Nanobody substitutions against an Aquitalea SmpA/OmlA domain protein

The target was the lipoprotein SmpA/OmlA domain-containing protein from Aquitalea.

Target sequence: MKILLPALAGLLLSSLLQADPLPFEQFMHLHRDMSASELQQIAGKPDYVRKDPSGNGDTELYWLGDIDLPYTTVITLHQGQISQIQRSKRL

Starting nanobody sequence: QVQLVESGGGLVQPGGSLRLSCAASRSRRVLLLMGWYRQAPGKERESVASHLILSSPEYADSVKGRFTISRDNAKNTVYLQMNSLKPEDTAVYYCTTFDPRRDTYSWGQGTQVTVSS

Computed backbone of the complex, before any changes:
């Protein structure tokens, strides 16, 4: 009974928290040709996904910066693998 | 809640130029998408220009080559440089941004642009 209540409280708390920008420690493990599933395991859910912006089957994944960590990271997936990594200091 | 304030509209002769500004306030997070829409009398609101962060700007065909969108992310401000203005550009111009975490758009109050002799 008490175990179920803390788990529910933890889920509600995590859904109320604003997602954090991608920390440097997680970012430094990313590399070209990494799979999308491996990327998700390291970086978690992106803030925004843009599918097929150029018509070549690419997907762009966005982790936005904020005032506390002002780095925005954009990962491009090509055929399910990281093809491009961009990280820039933006406010 | 993000607040957007447009400025820079006015009356200009055909062939003239105007620069619109849109300042965003009260955002702790980098704004993903900032853009400009316009609405002429009796017409539906249409996209003019948009800028997704870290990407190339996109433009409506009717303004390509004449309008340039730019951002100053340090100021959370987006600009629309409008050159070679035509009477067909007469409209109220609205600034907008999209918050992907709330899945909501925010809109400014609009600024009037009138291109007339």

All structures and changes in binding described here were predicted, not measured.

With the binder substitutions V30->T/I53->V, interaction with the target was predicted to be favoured. V30 in CDR1 had rested against target G65, R90 and L91. Threonine kept the backbone hydrogen bond with G65 and added bonds to target T72 and the G65 and R90 backbones, suggesting that this site suited a polar group. In CDR2, V53 retained the packing against target Y62 and R90 and also met T72. Both substitutions were carried into the new parent.

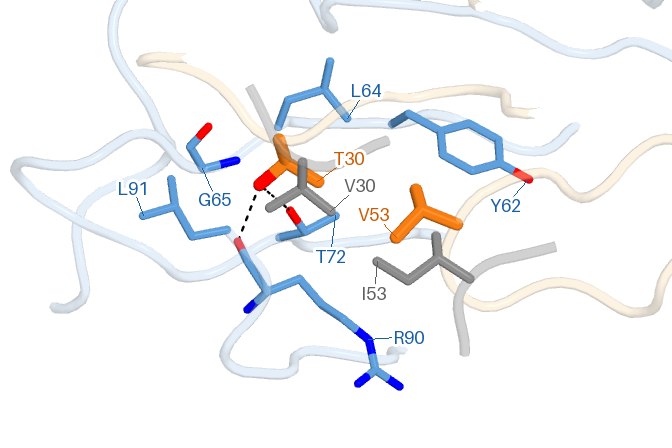
V30->T/I53->V beside target Y62, G65, T72 and R90, with old side chains in gray, new ones in orange and target residues in blue. In every panel, a dashed line is a polar contact in that particular model; only those that persist from model to model count as bonds in the text.

Predicted binding with T30->S/L52->R/V53->W worsened sharply, and the parent was kept. The complex could not be modelled reliably, so the new contacts were unknown. Binder L52 had lain against target Y48 and R50, where arginine may have met charge repulsion. Tryptophan may also have crowded the valine site, while serine removed a methyl group near target R90.

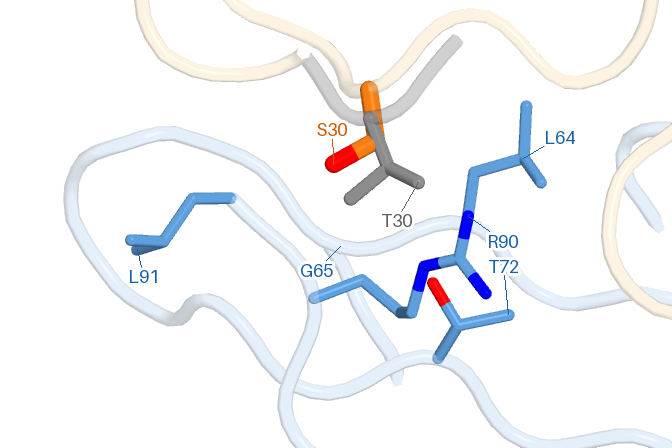
T30->S near target G65, T72 and R90.

The R29->I/L32->W/E58->Y variant was expected to bind far less tightly than the parent and gave no dependable model. It removed the binder side chains that had bonded to the target A19 backbone and formed a salt bridge with target R50. It also put a bulky ring where L32 had fitted against target Y48, Y62 and L64. Any of these could have contributed.

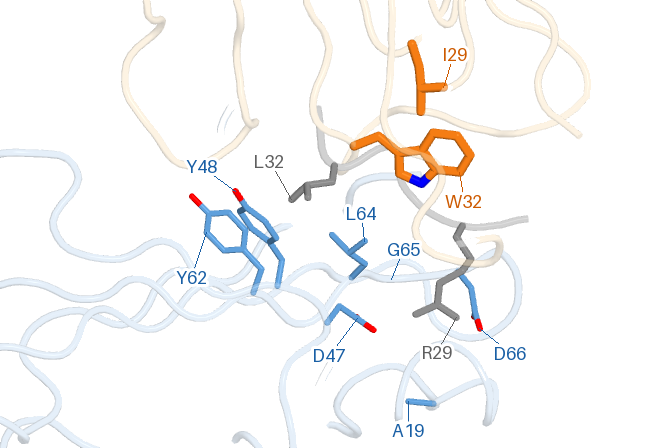
R29->I/L32->W laid onto the parent's pose, near target A19, Y48, Y62 and L64.

In this binder, R29->Y/L54->Q/R101->T greatly reduced predicted binding and left the binding mode unresolved. Binder L54 had packed against target T72, V74, S88 and R90, a surface that may have suited polar glutamine poorly. The two replaced arginines had supplied the hydrogen bond to target A19 and a salt bridge with target D47.

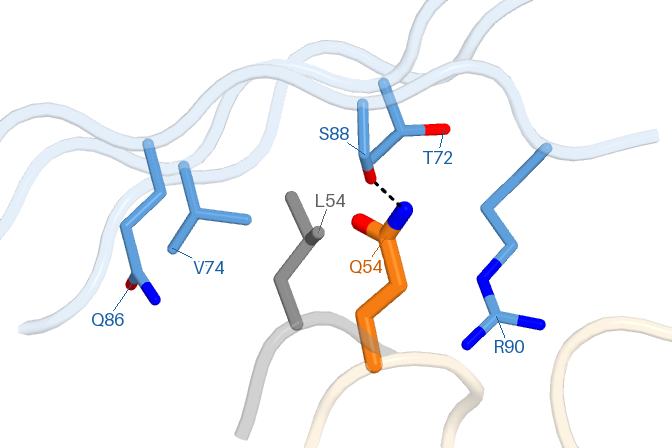
L54->Q among target T72, V74, Q86, S88 and R90.

With R101->K/Y105->T in CDR3, the modelled interaction was disfavoured. Lysine preserved the salt bridge with target D47 and added a bond to the target A19 backbone, while binder position 105 made no lasting contact either way. Those local contacts did not explain the decline, although binder R28 lost its salt bridge with target D68 elsewhere.

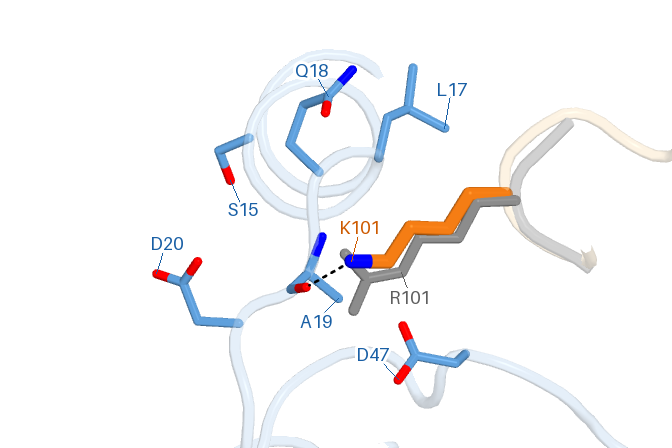
R101->K near target A19 and D47.

Computed binding with S27->Q/F98->L/Y105->W worsened. Binder F98 had packed against target Y48, whereas leucine only grazed it, possibly because it lacked the ring's reach and flat face. S27 had merely brushed target I67 and L91, and neither Q27 nor W105 engaged the target consistently.

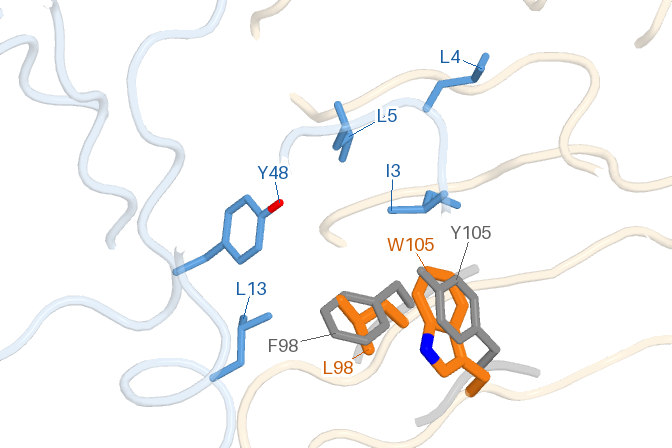
F98->L/Y105->W with target I3, L4, L5, L13 and Y48.

The V53->L/Y105->R variant was predicted to bind much more weakly than the parent and could not be placed with confidence. Binder V53 had sat against target Y62, T72 and R90, as threonine-like branching near the backbone allowed a compact fit that leucine may have missed. Y105 had no regular target contact, but an effect of the added charge could not be excluded.

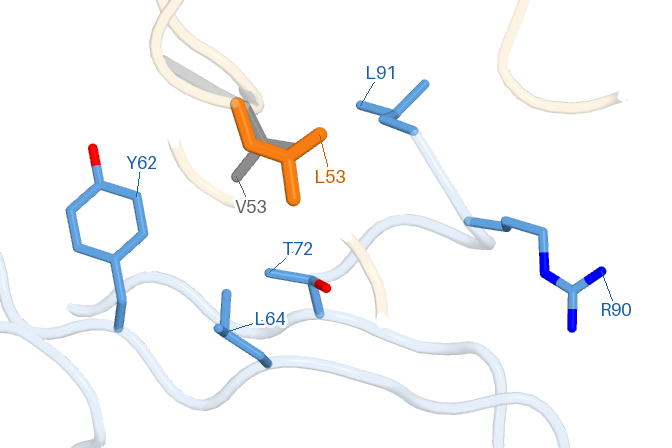
V53->L beside target Y62, T72 and R90.

Introducing S55->Y/D103->Y strongly reduced computed binding, and no reliable complex emerged. The small hydroxyl of binder S55 had hydrogen-bonded to target Y62, and tyrosine may have been too large to take its place. D103 had no stable contact that would clarify its part.

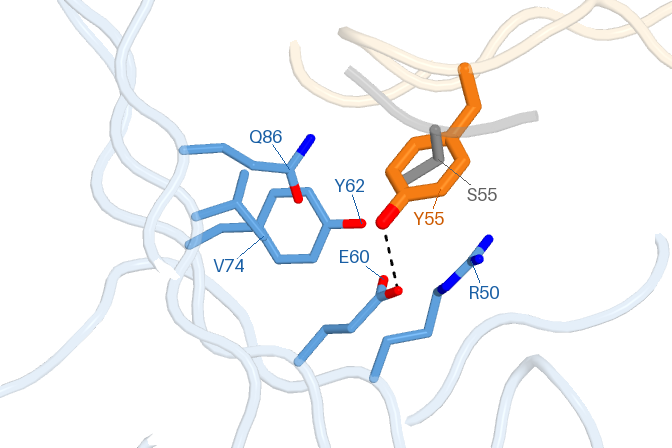
S55->Y near target R50, E60 and Y62.

With T30->E/L52->I/R101->I, interaction was predicted to be favoured. Binder E30 kept the backbone bond with target G65 and the bond to T72, and formed a salt bridge with target R90, a plausible benefit of its negative charge. I52 packed against target R50 and Y62, where leucine had met Y48 and R50. I101 exchanged the salt bridge with target D47 for packing against A19 and D47.

Elsewhere, binder S55 gained a bond to target R50, binder L54 lost its backbone bond to target Q86, and framework R71 came close to the like charge of target R90. All three substitutions went into the new parent, their separate contributions unknown.

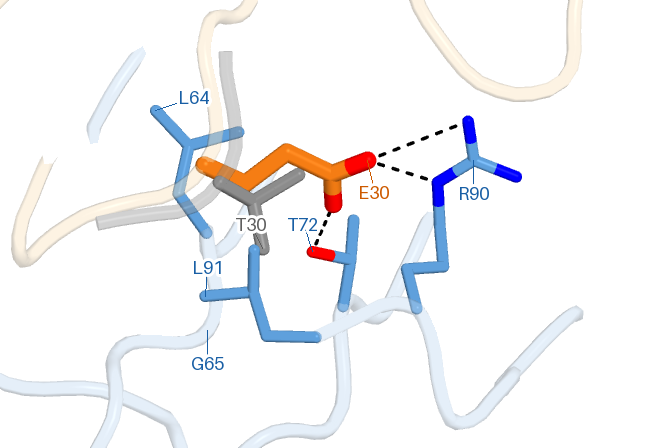
T30->E beside target G65, T72, R90 and L91.

Modelled binding with S27->A/L32->H/R102->M worsened greatly, leaving no trustworthy structure. Histidine may have been too polar for the patch of target Y48, Y62 and L64 that binder L32 had covered. S27 had only skimmed target I67, and R102 had made no persistent contact.

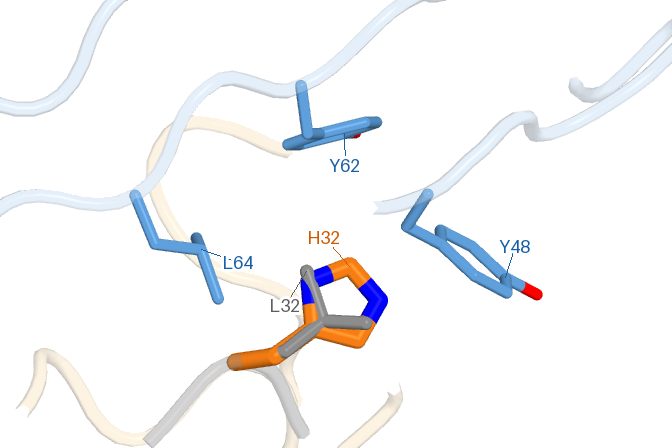
L32->H against target Y48, Y62 and L64.

The I52->Q/L54->E/E58->S variant was expected to bind far less tightly than the parent, and its placement was uncertain. Polar side chains replaced binder I52, against target R50 and Y62, and binder L54, against target V74, S88 and R90. With the salt bridge to target R50 also removed, CDR2 probably lost much of its grip.

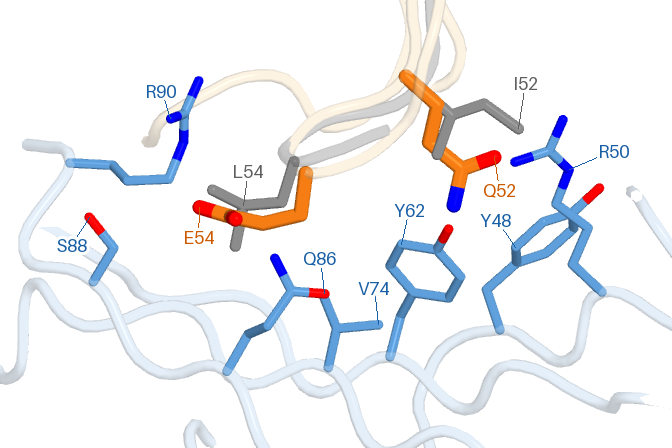
I52->Q/L54->E laid onto the parent's pose, near target R50, Y62, V74 and R90.

In this binder, L32->M/I52->W/I101->R boosted predicted binding. Methionine covered the same target Y48, Y62 and L64 patch as leucine. W52 kept target R50 and Y62 and also reached Y48, consistent with a broad ring suiting tyrosine and arginine neighbours. R101 made only glancing contact with target Q18, A19 and D47, in place of isoleucine's packing. Among other shifts, binder L54 regained its bond to target Q86 and binder S55 lost its bond to target R50. The set was carried forward together.

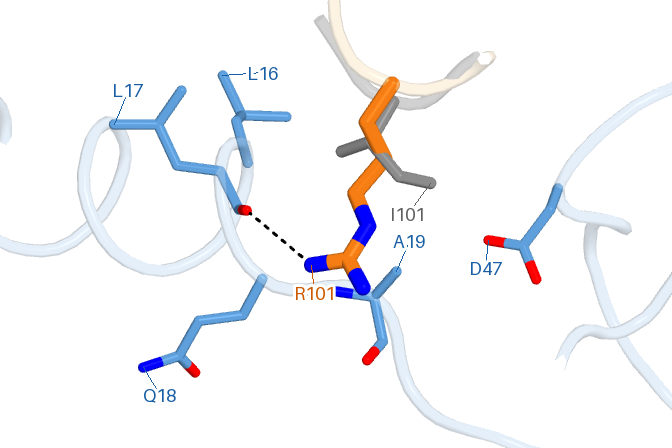
I101->R near target Q18, A19 and D47.

With L54->V/S55->L/E58->Q, the computed interaction was heavily disfavoured, and no convincing complex was found. Valine shortened a binder side chain that had spanned target T72, V74, Q86, S88 and R90. Leucine lacked the hydroxyl that had bonded to target Y62, and glutamine lacked the charge that had paired with target R50.

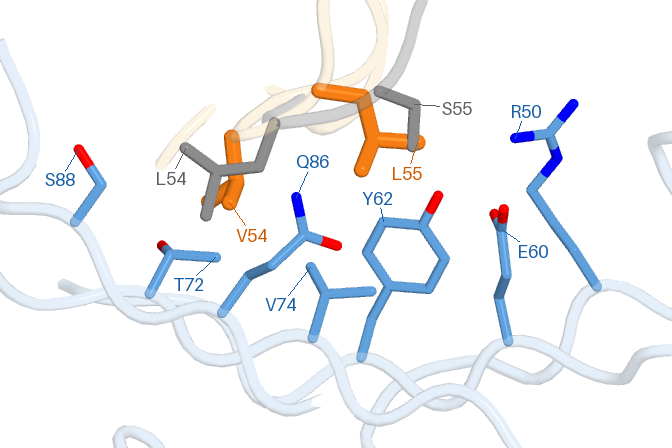
L54->V/S55->L near target Y62, T72, V74 and Q86.

Predicted binding with S50->G improved, and this variant became the parent. Neither serine nor glycine at this CDR2 position held a contact with the target, but binder S55 exchanged its hydrogen bond to target Y62 for one to target R50. The benefit of this lone substitution therefore seemed indirect, perhaps through room or backbone freedom that let the loop settle differently.

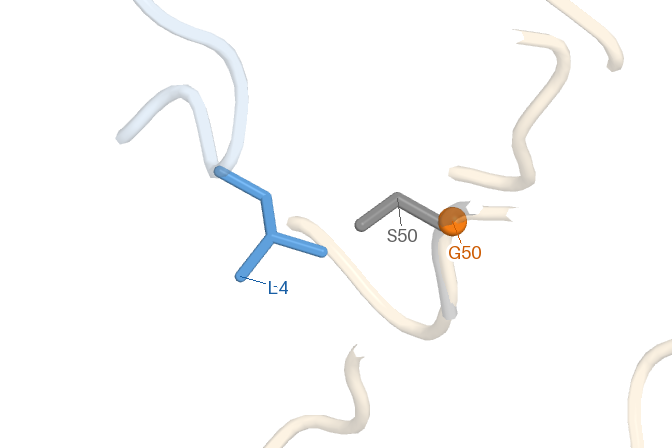
S50->G, with the old binder laid onto the new pose and target L4 drawn.

The E58->K/R101->H variant was expected to bind much less tightly than the parent. K58 lost the salt bridge with target R50 and found no other partner, as might follow from repulsion between positive charges. Binder S55 also lost its bonds to target R50 and E60, and binder P100 its packing against target L64. H101 met target Q18, where arginine had held no contact, and binder R29 gained bonds to the target backbone, but these did not compensate.

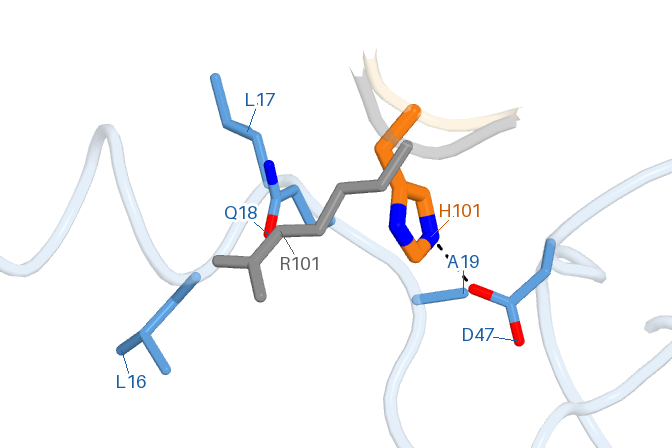
R101->H near target Q18, A19 and D47.

Introducing S55->G/R102->N sharply reduced modelled binding. Binder S55 had hydrogen-bonded to target R50 and E60, whereas glycine only brushed them and Y62. Position 102 had no sustained contact before or after. The missing hydroxyl was a plausible cause, though it was not tested alone.

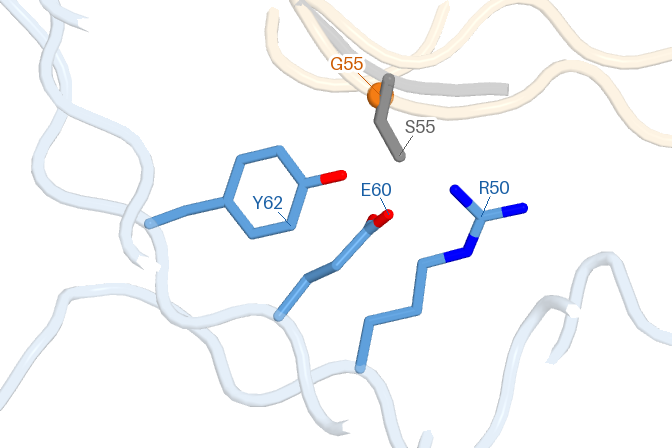
S55->G beside target R50, E60 and Y62.

With E30->D/D103->A/Y105->R, interaction was predicted to be strongly disfavoured, and the complex was too uncertain to interpret. Aspartate kept the charge of binder E30 but may have been too short to reach both target T72 and R90. D103 and Y105 had no steady partners on the target, although changing them could have altered CDR3.

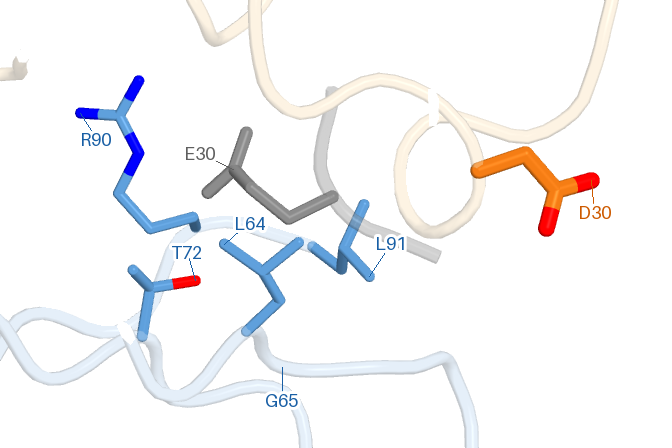
E30->D laid onto the parent's pose, near target G65, T72 and R90.

The best design overall was the parent established by S50->G, which differed from the start by V30->E/L32->M/S50->G/L52->W/I53->V. It was predicted to bind far better than the starting nanobody, with a confidently modelled interface.

Final sequence: QVQLVESGGGLVQPGGSLRLSCAASRSRRELMLMGWYRQAPGKERESVAGHWVLSSPEYADSVKGRFTISRDNAKNTVYLQMNSLKPEDTAVYYCTTFDPRRDTYSWGQGTQVTVSS

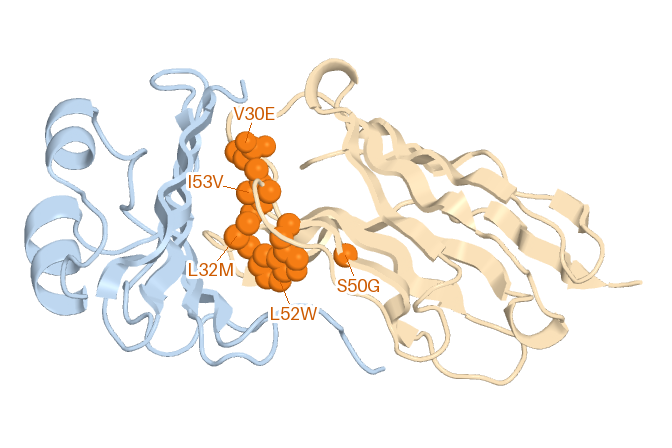
The final complex, with the target in pale blue, the binder in pale orange and side chains that differ from the start as orange spheres.

Overall, the predictions favoured an interface carried by CDR1 and CDR2, although most preferences were inferred from grouped substitutions. On the binder, they favoured glutamate at 30 for target T72 and R90, methionine or leucine at 32 for target Y48, Y62 and L64, and a hydrophobic residue such as tryptophan at 52 for target Y48, R50 and Y62. Binder V53 and L54 covered the surface around target T72 and R90, while F98 and P100 in CDR3 packed against target Y48. Serine at 55 and glutamate at 58 supplied polar partners for target R50, and glycine at 50 was the only gain isolated on its own.

The predictions went against variants that put polar residues at binder 32, 52 or 54, placed leucine or tryptophan at 53, shortened E30, replaced S55 or F98, or removed the negative charge at 58.